Designing a nanobody against acyl carrier protein

The target is an acyl carrier protein from Hyphomicrobiales.

Target sequence: MNVREAVEDAMRQVFPSFTGPVPNELSAADVPGWDSFAHVRLMFEIESRLGCEIDVTQTYEFQDVGELMTHLAGLKHG

Starting nanobody, numbered sequentially rather than by an antibody scheme: QVQLVESGGGLVQAGGSLRLSCAASGFFGRPLKVAWYRQAPGKEREWVAAIELFGDVIRYADSVKGRFTISRDNAKNTVYLQMNSLKPEDTAVYYCNVSVMISEGTVERYWGQGTQVTVSA

In silico complex, binder last:
Amino acid sequence: MNVREAVEDAMRQVFPSFTGPVPNELSAADVPGWDSFAHVRLMFEIESRLGCEIDVTQTYEFQDVGELMTHLAGLKHG
Amino acid sequence: QVQLVESGGGLVQAGGSLRLSCAASGFFGRPLKVAWYRQAPGKEREWVAAIELFGDVIRYADSVKGRFTISRDNAKNTVYLQMNSLKPEDTAVYYCNVSVMISEGTVERYWGQGTQVTVSA
Repeated sequence: MNVREAVEDAMRQVFPSFTGPVPNELSAADVPGWDSFAHVRLMFEIESRLGCEIDVTQTYEFQDVGELMTHLAGLKHG
Repeated sequence: QVQLVESGGGLVQAGGSLRLSCAASGFFGRPLKVAWYRQAPGKEREWVAAIELFGDVIRYADSVKGRFTISRDNAKNTVYLQMNSLKPEDTAVYYCNVSVMISEGTVERYWGQGTQVTVSA
């Protein structure tokens, strides 16, 4: 499962009412209900799908999903 | 201090069953996720199953789906992995990983020392 697929699938799991596309510039402000608890749940879902461990604290530095996916791609290949 | 103790491993013939336990104590915070990982000799550690303790969301790796079941006992603060229809390819050290929210948005992760599962043909 590639990084984009994992992120999109995790988004649909954590935010079931969000049915739109997941462009790189999508941020937490664009998704109703994306608070700190939901963010932690989202990271858990992504890491389980990718089989890696995500440093949740580091992910708060990212401005959008594009930055997140770039970081995740580095974990998967690094 | 935090303690995670895996138990329930052992030697079993193919087709057999084992139940692993992950008993947790000493956390400062709220446990939110328990995951099982395994590592076979010469291979990378792989994710097996997870339960999110809020809402009981459960996921399994495709290789174990239908054979393994994760569950919990809140009274004992313990998570179980019931492993049925075991195959030689399931041979590995199984690790418990607990993710704890220690404050809003801050997560700490804890690993057990592992329990050996050996499945003979």

Every structure and binding outcome described here comes from computation, not experiment.

Would Thr106Ser in the binder's CDR3 count as an affinity-maturing swap?

Result: No, predicted affinity stays about flat. Serine keeps threonine's hydroxyl and drops its methyl group. Neither version can be placed reliably on the target, so there are no contacts to compare. The starting design remains the baseline, the best design so far, on which the next step is made.

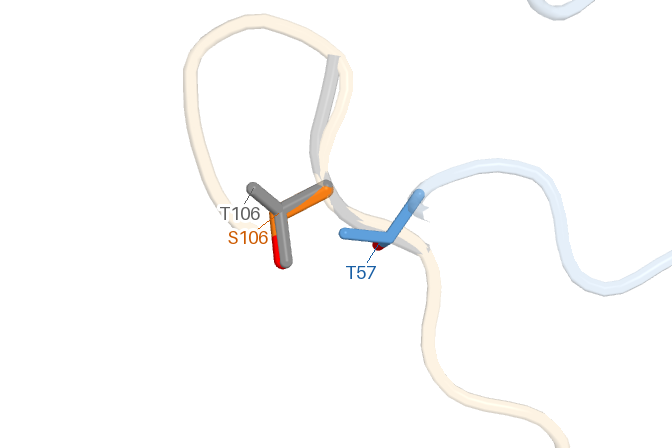
Thr106Ser beside target Thr57, with the old side chain in gray, the new one in orange and the target's residues in blue. Throughout, dashed lines are the polar contacts of just the one model drawn; the discussion ignores those that don't recur across predictions.

Is complex formation favoured or disfavoured by Arg59Gly in CDR2 together with Val107Tyr in CDR3?

Result: Disfavoured, in the prediction. One swap removes a long, positive side chain, and the other puts a large ring in place of a small branched group. The binding geometry is uncertain before and after, so the cause is unclear, and neither swap is kept.

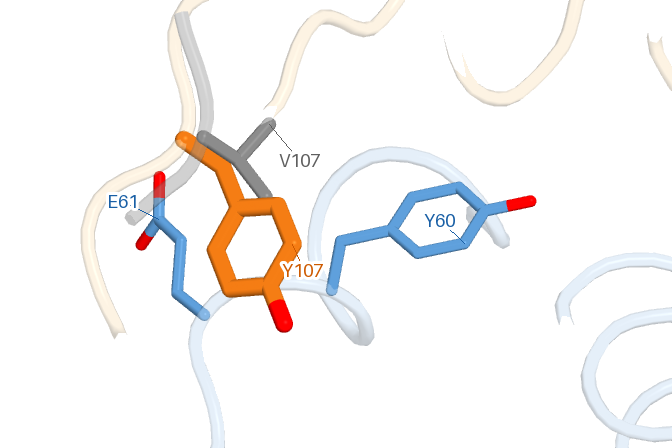
Val107Tyr with target Tyr60 and Glu61, the old binder laid onto the new pose.

Would one anticipate a variant with Lys33Phe in CDR1 and Arg59Gln in CDR2 to bind less well than the baseline?

Result: Yes, weaker binding is predicted. Both swaps remove a positive charge, which could matter against an acidic target, but there is still no dependable model of the complex to support that idea. The baseline stands.

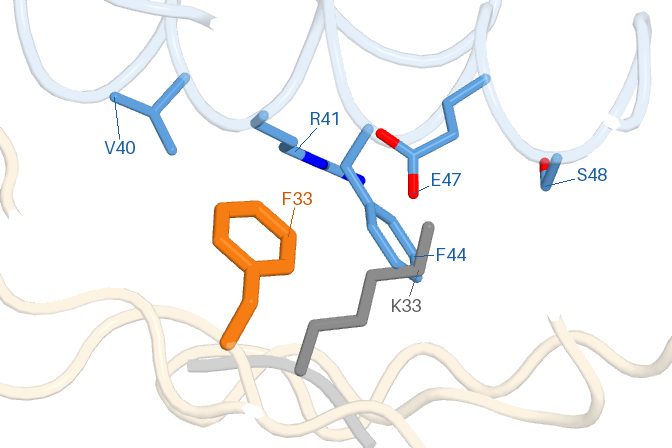
Lys33Phe with target Val40, Arg41, Phe44, Glu47 and Ser48.

What verdict would you give Gly105Arg in CDR3 for binding the target?

Result: Favourable; predicted binding goes up. The nanobody now takes a well-defined position, with its Arg105 lying against target Tyr60. Glycine has no side chain to offer, whereas arginine's long stem and flat, charged tip suit an aromatic ring. Replacing glycine may also steady the loop. Gly105Arg enters the baseline.

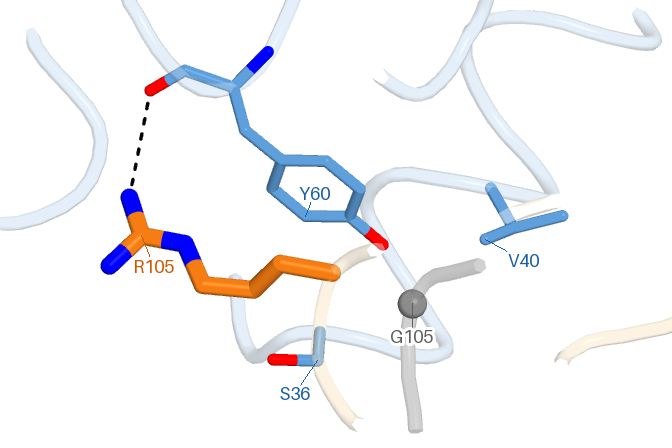
Gly105Arg with target Ser36, Val40 and Tyr60.

Would Leu32Phe in CDR1 with Thr106Ile in CDR3 be considered an affinity-maturing change?

Result: No, it sharply erodes predicted affinity. In the baseline, binder Leu32 nestles against target Phe37, Val40 and Phe44, a hydrophobic strip along one helix, while binder Thr106 only grazes target Thr57. The variant has no reliable placement. A rigid ring may fit that strip poorly, though the isoleucine could share the blame. Both swaps are dropped.

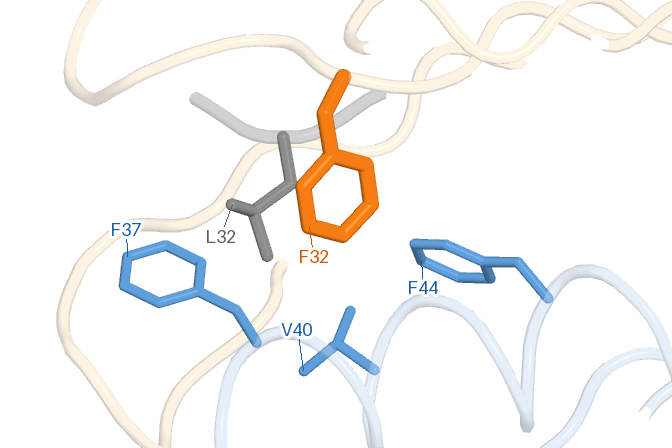
Leu32Phe with target Phe37, Val40 and Phe44.

Does Arg109Ser in CDR3 favour or disfavour complex formation?

Result: It is predicted to disfavour it strongly. Binder Arg109 forms salt bridges with target Glu47 and Glu53, rests against Glu53 and hydrogen-bonds to the backbone of Ile54. Serine is short and uncharged, and with it the modelled complex becomes uncertain. Since this swap comes alone, it suggests that Arg109 anchors the binder at this acidic patch. The arginine stays.

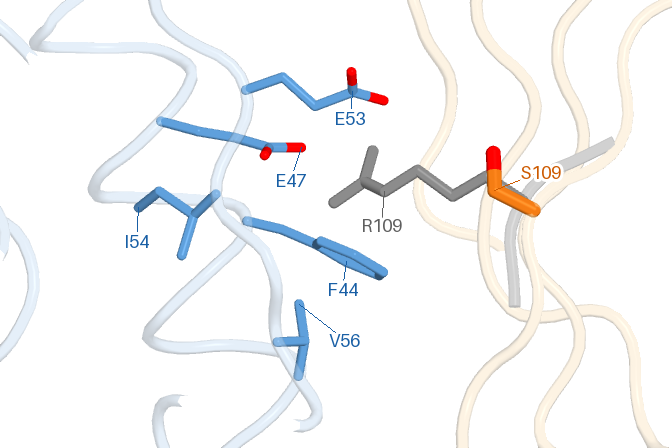
Arg109Ser laid onto the earlier design's pose, with target Phe44, Glu47, Glu53, Ile54 and Val56.

Should a variant with Glu104Met and Arg109Pro, both in CDR3, be expected to bind less well than the baseline?

Result: Yes, much weaker binding is expected. Binder Glu104 only brushes target Ser36, but Arg109 holds the salt bridges to target Glu47 and Glu53, and the variant again cannot be placed with confidence. Given the previous step, losing the arginine is probably explanation enough, and proline may distort the backbone too. The methionine's own effect is unknown, and neither swap is kept.

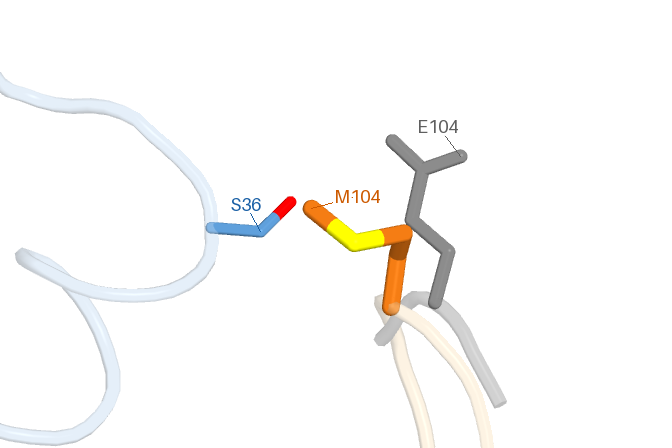
Glu104Met laid onto the earlier design's pose, with target Ser36.

What is the verdict on Lys33Arg in CDR1 combined with Glu52Asp in CDR2?

Result: Favourable; modelled binding goes up. Like the lysine, binder Arg33 lies against target Phe44 and pairs with Glu47, but it adds hydrogen bonds to Ser48 and the Phe44 backbone. The shorter binder Asp52 gives up a salt bridge to target Arg41, while still touching Phe44 and sitting near the like charge of Glu45. Elsewhere, binder Glu104 settles against target Ser36. Arginine's richer hydrogen bonding is a plausible source of the gain, but this step cannot separate the swaps. Both are carried forward.

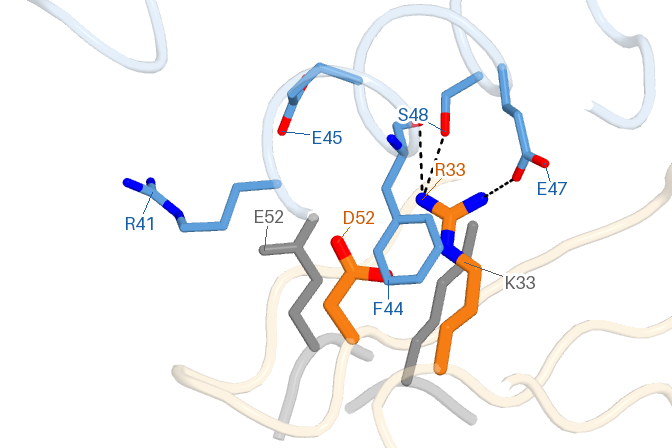
Lys33Arg and Glu52Asp with target Arg41, Phe44, Glu45, Glu47 and Ser48.

Would Phe54Leu in CDR2 with Thr106Val in CDR3 mature affinity?

Result: No, the pair erodes predicted affinity. Binder Phe54 spans target Phe37, Arg41 and Phe44, whereas leucine no longer reaches Phe44. Binder position 106 makes only glancing contact with target Thr57 either way. The missing ring looks the likelier cause, and the baseline is unchanged.

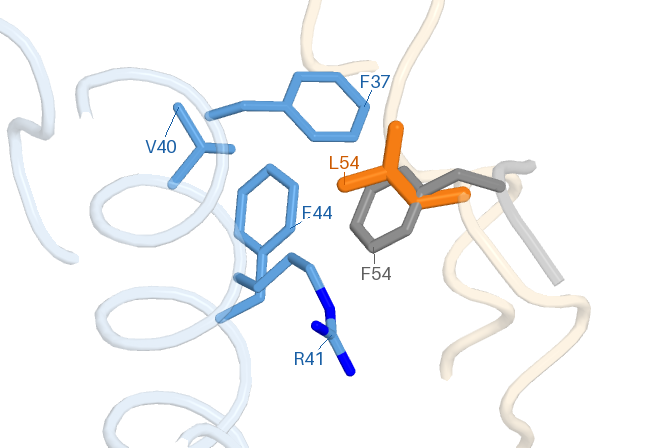
Phe54Leu with target Phe37, Val40, Arg41 and Phe44.

Is complex formation favoured or disfavoured by Arg33Glu in CDR1?

Result: Disfavoured, according to the model. The binder's new glutamate still touches target Phe44, but the hydrogen bonds to Ser48 and the Phe44 backbone disappear. In place of a salt bridge, target Glu47 now faces another negative charge. Repulsion and lost bonds probably both contribute, and Arg33 is retained.

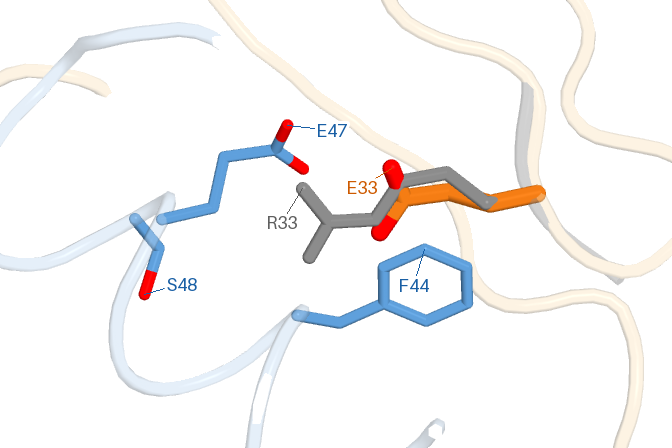
Arg33Glu with target Phe44, Glu47 and Ser48.

Would one anticipate weaker binding than the baseline's from Phe54Tyr in CDR2 with Thr106Val in CDR3?

Result: No; better binding is predicted. Binder Tyr54 keeps the ring's contacts with target Phe37, Arg41 and Phe44, and binder Leu32 regains contact with target Phe37. Val106, like the threonine before it, hardly meets target Thr57. The earlier Leu54 variant also carries Val106, so tyrosine evidently suits position 54 better than leucine does. Whether the gain over the baseline comes from the new hydroxyl or the valine is unresolved. Both swaps join the baseline.

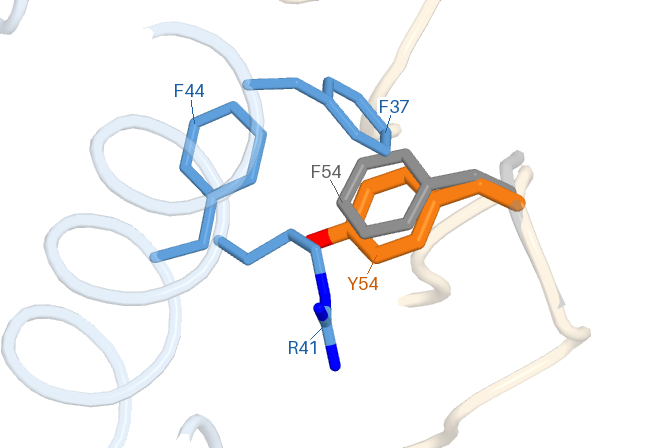
Phe54Tyr with target Phe37, Arg41 and Phe44.

What verdict would you give Ser99Ala and Met101Trp, made together in CDR3?

Result: Favourable; computed binding goes up. Binder Met101 touches only target Val40, while the broad tryptophan ring also covers Ser36 and Phe37. Binder Ala99 keeps serine's contact with target Phe44 without holding a polar hydroxyl near that ring. In the framework, binder Tyr37 gains hydrogen bonds to target Glu47 and the Glu53 backbone, and leans on Glu53. Fuller coverage of the hydrophobic strip may explain the improvement, though neither swap can be credited alone. Both are kept.

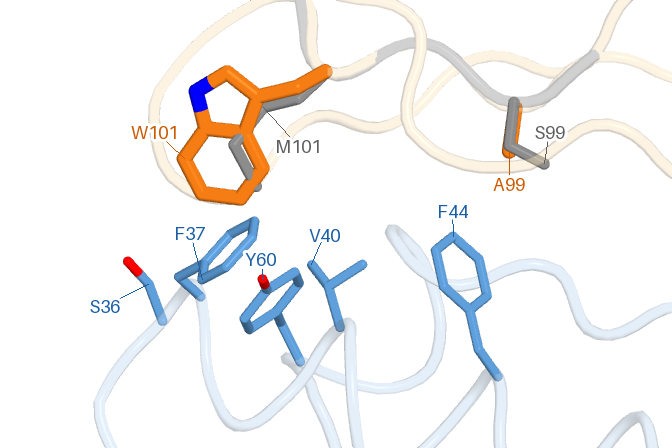
Met101Trp and Ser99Ala with target Ser36, Phe37, Val40, Phe44 and Tyr60.

Would Arg105Phe in CDR3 be considered an affinity-maturing swap?

Result: No, predicted affinity is about the same. Phenylalanine keeps the contact with target Tyr60 but cannot make arginine's hydrogen bond to its backbone. In exchange, both it and binder Glu104 press against target Ser36. The changes may roughly cancel, and the baseline keeps Arg105.

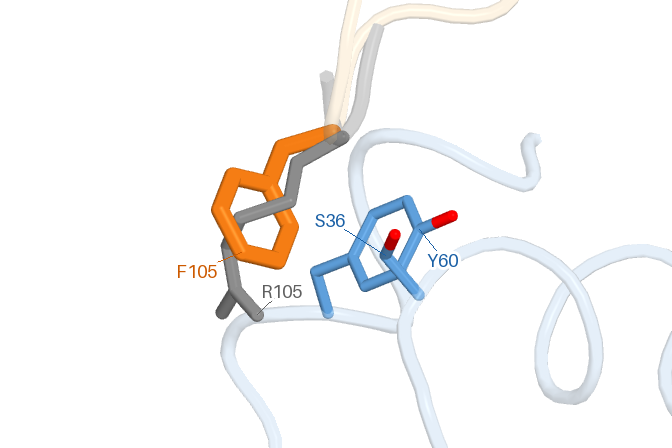
Arg105Phe with target Ser36 and Tyr60.

Do Leu32Val in CDR1 and Tyr54Lys in CDR2 together favour or disfavour complex formation?

Result: They strongly disfavour it in the prediction. Binder Leu32 and Tyr54 both cover target Phe37 and Phe44, and Tyr54 also lies along Arg41. Valine has less reach, and lysine replaces a ring with a positive charge that could end up near that target arginine. These are only possible reasons, because the variant has no trustworthy position on the target. Both swaps are discarded.

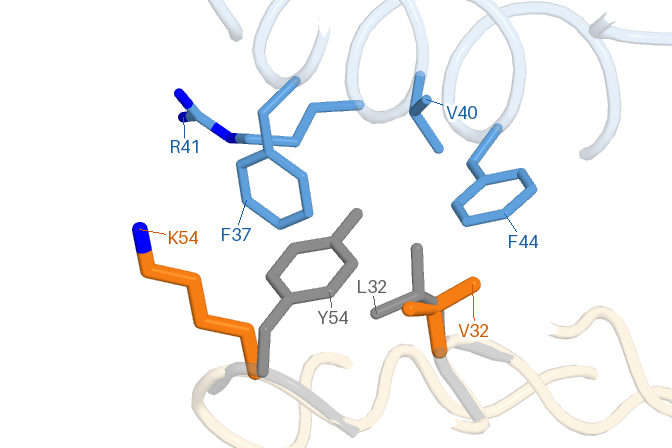
Tyr54Lys and Leu32Val laid onto the earlier design's pose, with target Phe37, Val40, Arg41 and Phe44.

Would one anticipate a variant with Arg33Lys in CDR1 and Arg105Phe in CDR3 to bind less well than the baseline?

Result: Yes, far weaker binding is predicted. Binder Phe105 meets target Ser36 and Tyr60 as before, and that swap alone is about neutral, which points to Arg33Lys, at least in this combination. The local contacts do not explain it: lysine keeps arginine's interactions with target Phe44 and Ser48, and even makes a salt bridge to Glu47 that Arg33 lacks in the current baseline.

Farther away, binder Tyr37 loses its hold on target Glu53 and binder Asp52 leaves target Phe44, although binder Arg109 gains a salt bridge to target Glu53. Arginine at 33 may therefore help seat the wider interface. Neither swap is kept.

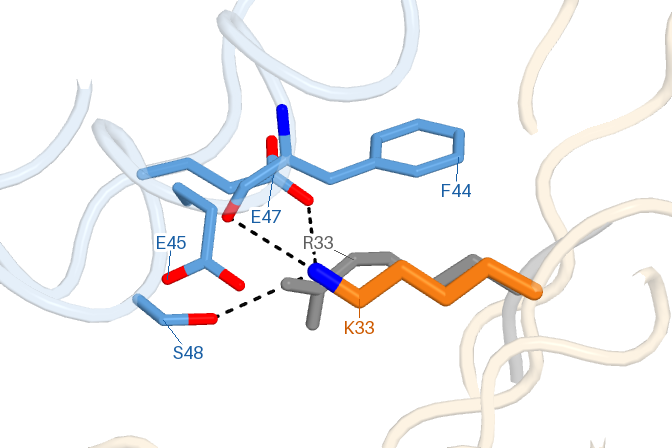
Arg33Lys with target Phe44, Glu45, Glu47 and Ser48.

What is the verdict on Leu32Glu in CDR1 together with Tyr54Glu in CDR2?

Result: Unfavourable; predicted binding falls steeply. Binder Glu32 keeps target Phe44 but loses Phe37, and binder Glu54 keeps target Phe37 but loses Arg41 and Phe44. New packing of binder Glu104 against target Ser36 does not make up the difference. Carboxylates are costly to pull out of water, which probably makes them poor partners for this aromatic surface. The baseline stands.

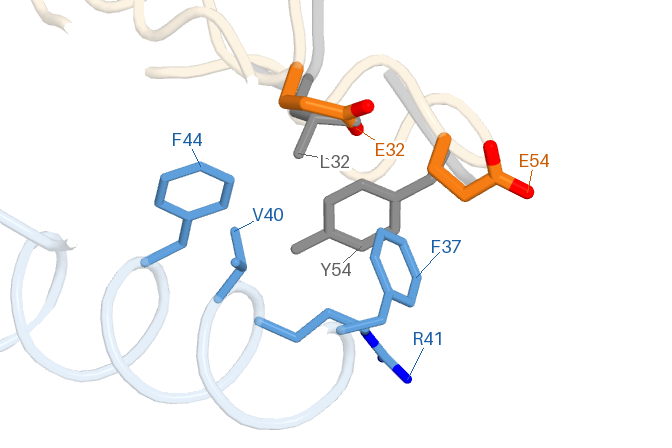
Tyr54Glu and Leu32Glu with target Phe37, Val40, Arg41 and Phe44.

Would Arg105Val with Val107Met, both in CDR3, count as an affinity-maturing change?

Result: No, it severely erodes computed affinity. In the baseline, binder Arg105 lies against target Tyr60 and bonds to its backbone, while binder Val107 touches target Val56 and makes a backbone hydrogen bond with Thr57. The variant's placement is uncertain. Valine may be too short at 105, or methionine too long at 107 to preserve that close approach. Both swaps are dropped.

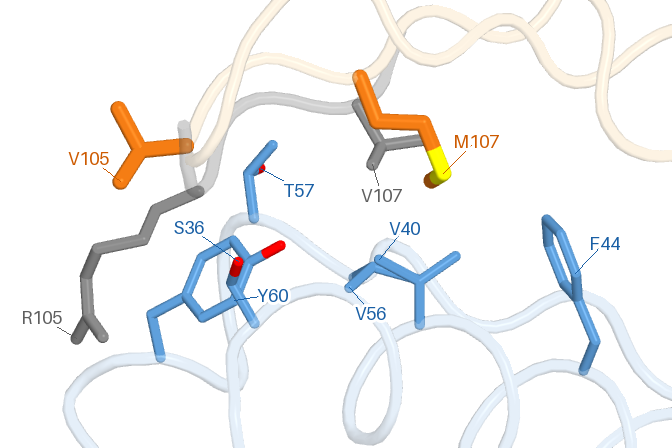
Val107Met and Arg105Val with target Ser36, Val40, Phe44, Val56, Thr57 and Tyr60.

Is complex formation favoured or disfavoured by Tyr54Leu in CDR2?

Result: Disfavoured, as modelled. Leucine retains contact with target Phe37 but loses Arg41 and Phe44, and a new hydrogen bond from binder Asn97 to target Glu53 does not compensate. Hydrophobicity alone seems insufficient here without the reach and flat face of a ring. Tyr54 stays.

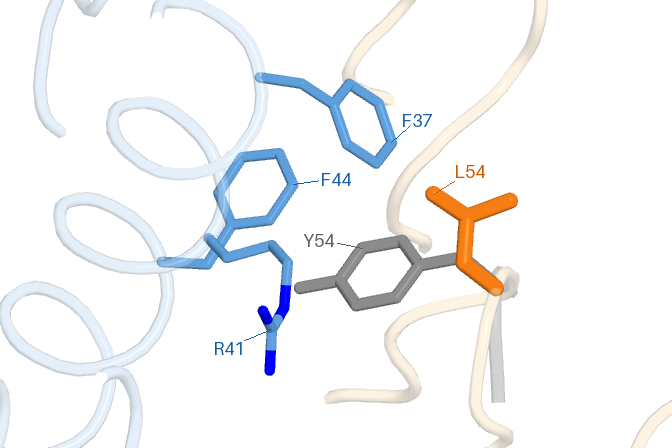
Tyr54Leu with target Phe37, Arg41 and Phe44.

Should the CDR2 variant Tyr54Arg be expected to bind less well than the baseline?

Result: Yes, weaker binding is expected. Where tyrosine covers target Phe37, Arg41 and Phe44, arginine merely skims Phe37, and binder Arg33 loses its hydrogen bond to the target's Phe44 backbone. Length apparently cannot replace the ring, and the positive charge of target Arg41 may push the new side chain away. The swap is not kept.

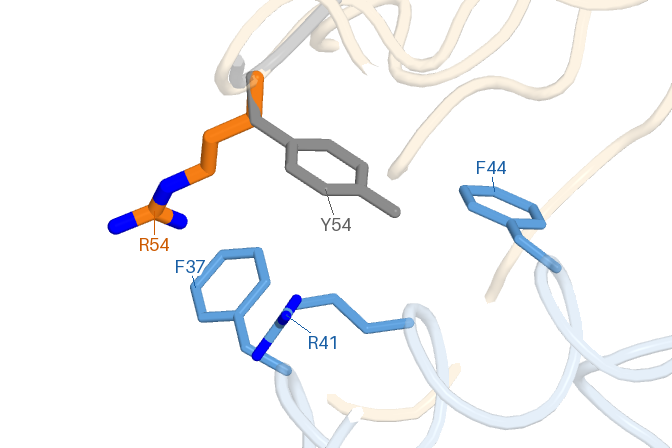
Tyr54Arg with target Phe37, Arg41 and Phe44.

Which design comes out best overall?

It is the one carrying Lys33Arg, Glu52Asp, Phe54Tyr, Ser99Ala, Met101Trp, Gly105Arg and Thr106Val. It is predicted to bind far better than the starting nanobody, and its interface is modelled with confidence.

Final sequence: QVQLVESGGGLVQAGGSLRLSCAASGFFGRPLRVAWYRQAPGKEREWVAAIDLYGDVIRYADSVKGRFTISRDNAKNTVYLQMNSLKPEDTAVYYCNVAVWISERVVERYWGQGTQVTVSA

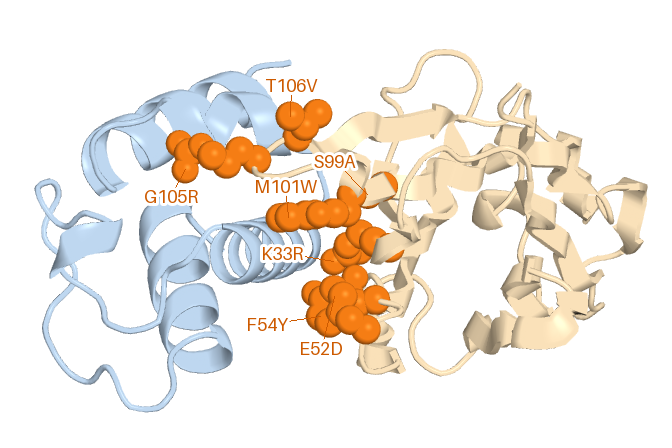
The whole final complex, with the target in pale blue, the binder in pale orange and the side chains that differ from the start as orange spheres.

What does this target want from a binder?

The predictions favour hydrophobic cover for the target helix bearing Phe37, Val40 and Phe44. The binder supplies it with leucine at 32, an aromatic ring at 54, and small Ala99 paired with broad Trp101. Tyrosine at 54 fares better than leucine or arginine in direct comparisons.

Beside that strip, they favour arginine at two binder positions. Arg109 engages target Glu47, Glu53 and the Ile54 backbone, supported by the binder's framework residues Tyr37 and Trp111. Arg33 bonds to target Ser48 and the Phe44 backbone, and even lysine appears a poor substitute. Along CDR3, position 105 does well with a large side chain against target Tyr60, either arginine or phenylalanine, while binder Val107 fits against target Val56 and Thr57. Binder position 106 makes little direct contact.

The predictions argue against shortening Arg109 to serine, putting an acid at binder position 33 near target Glu47, and trading the ring at 54 for an aliphatic or charged side chain. Every variant that replaces binder Leu32, Arg59 or Val107 also fares worse, but each carries a second swap, so the case for keeping those residues is less certain.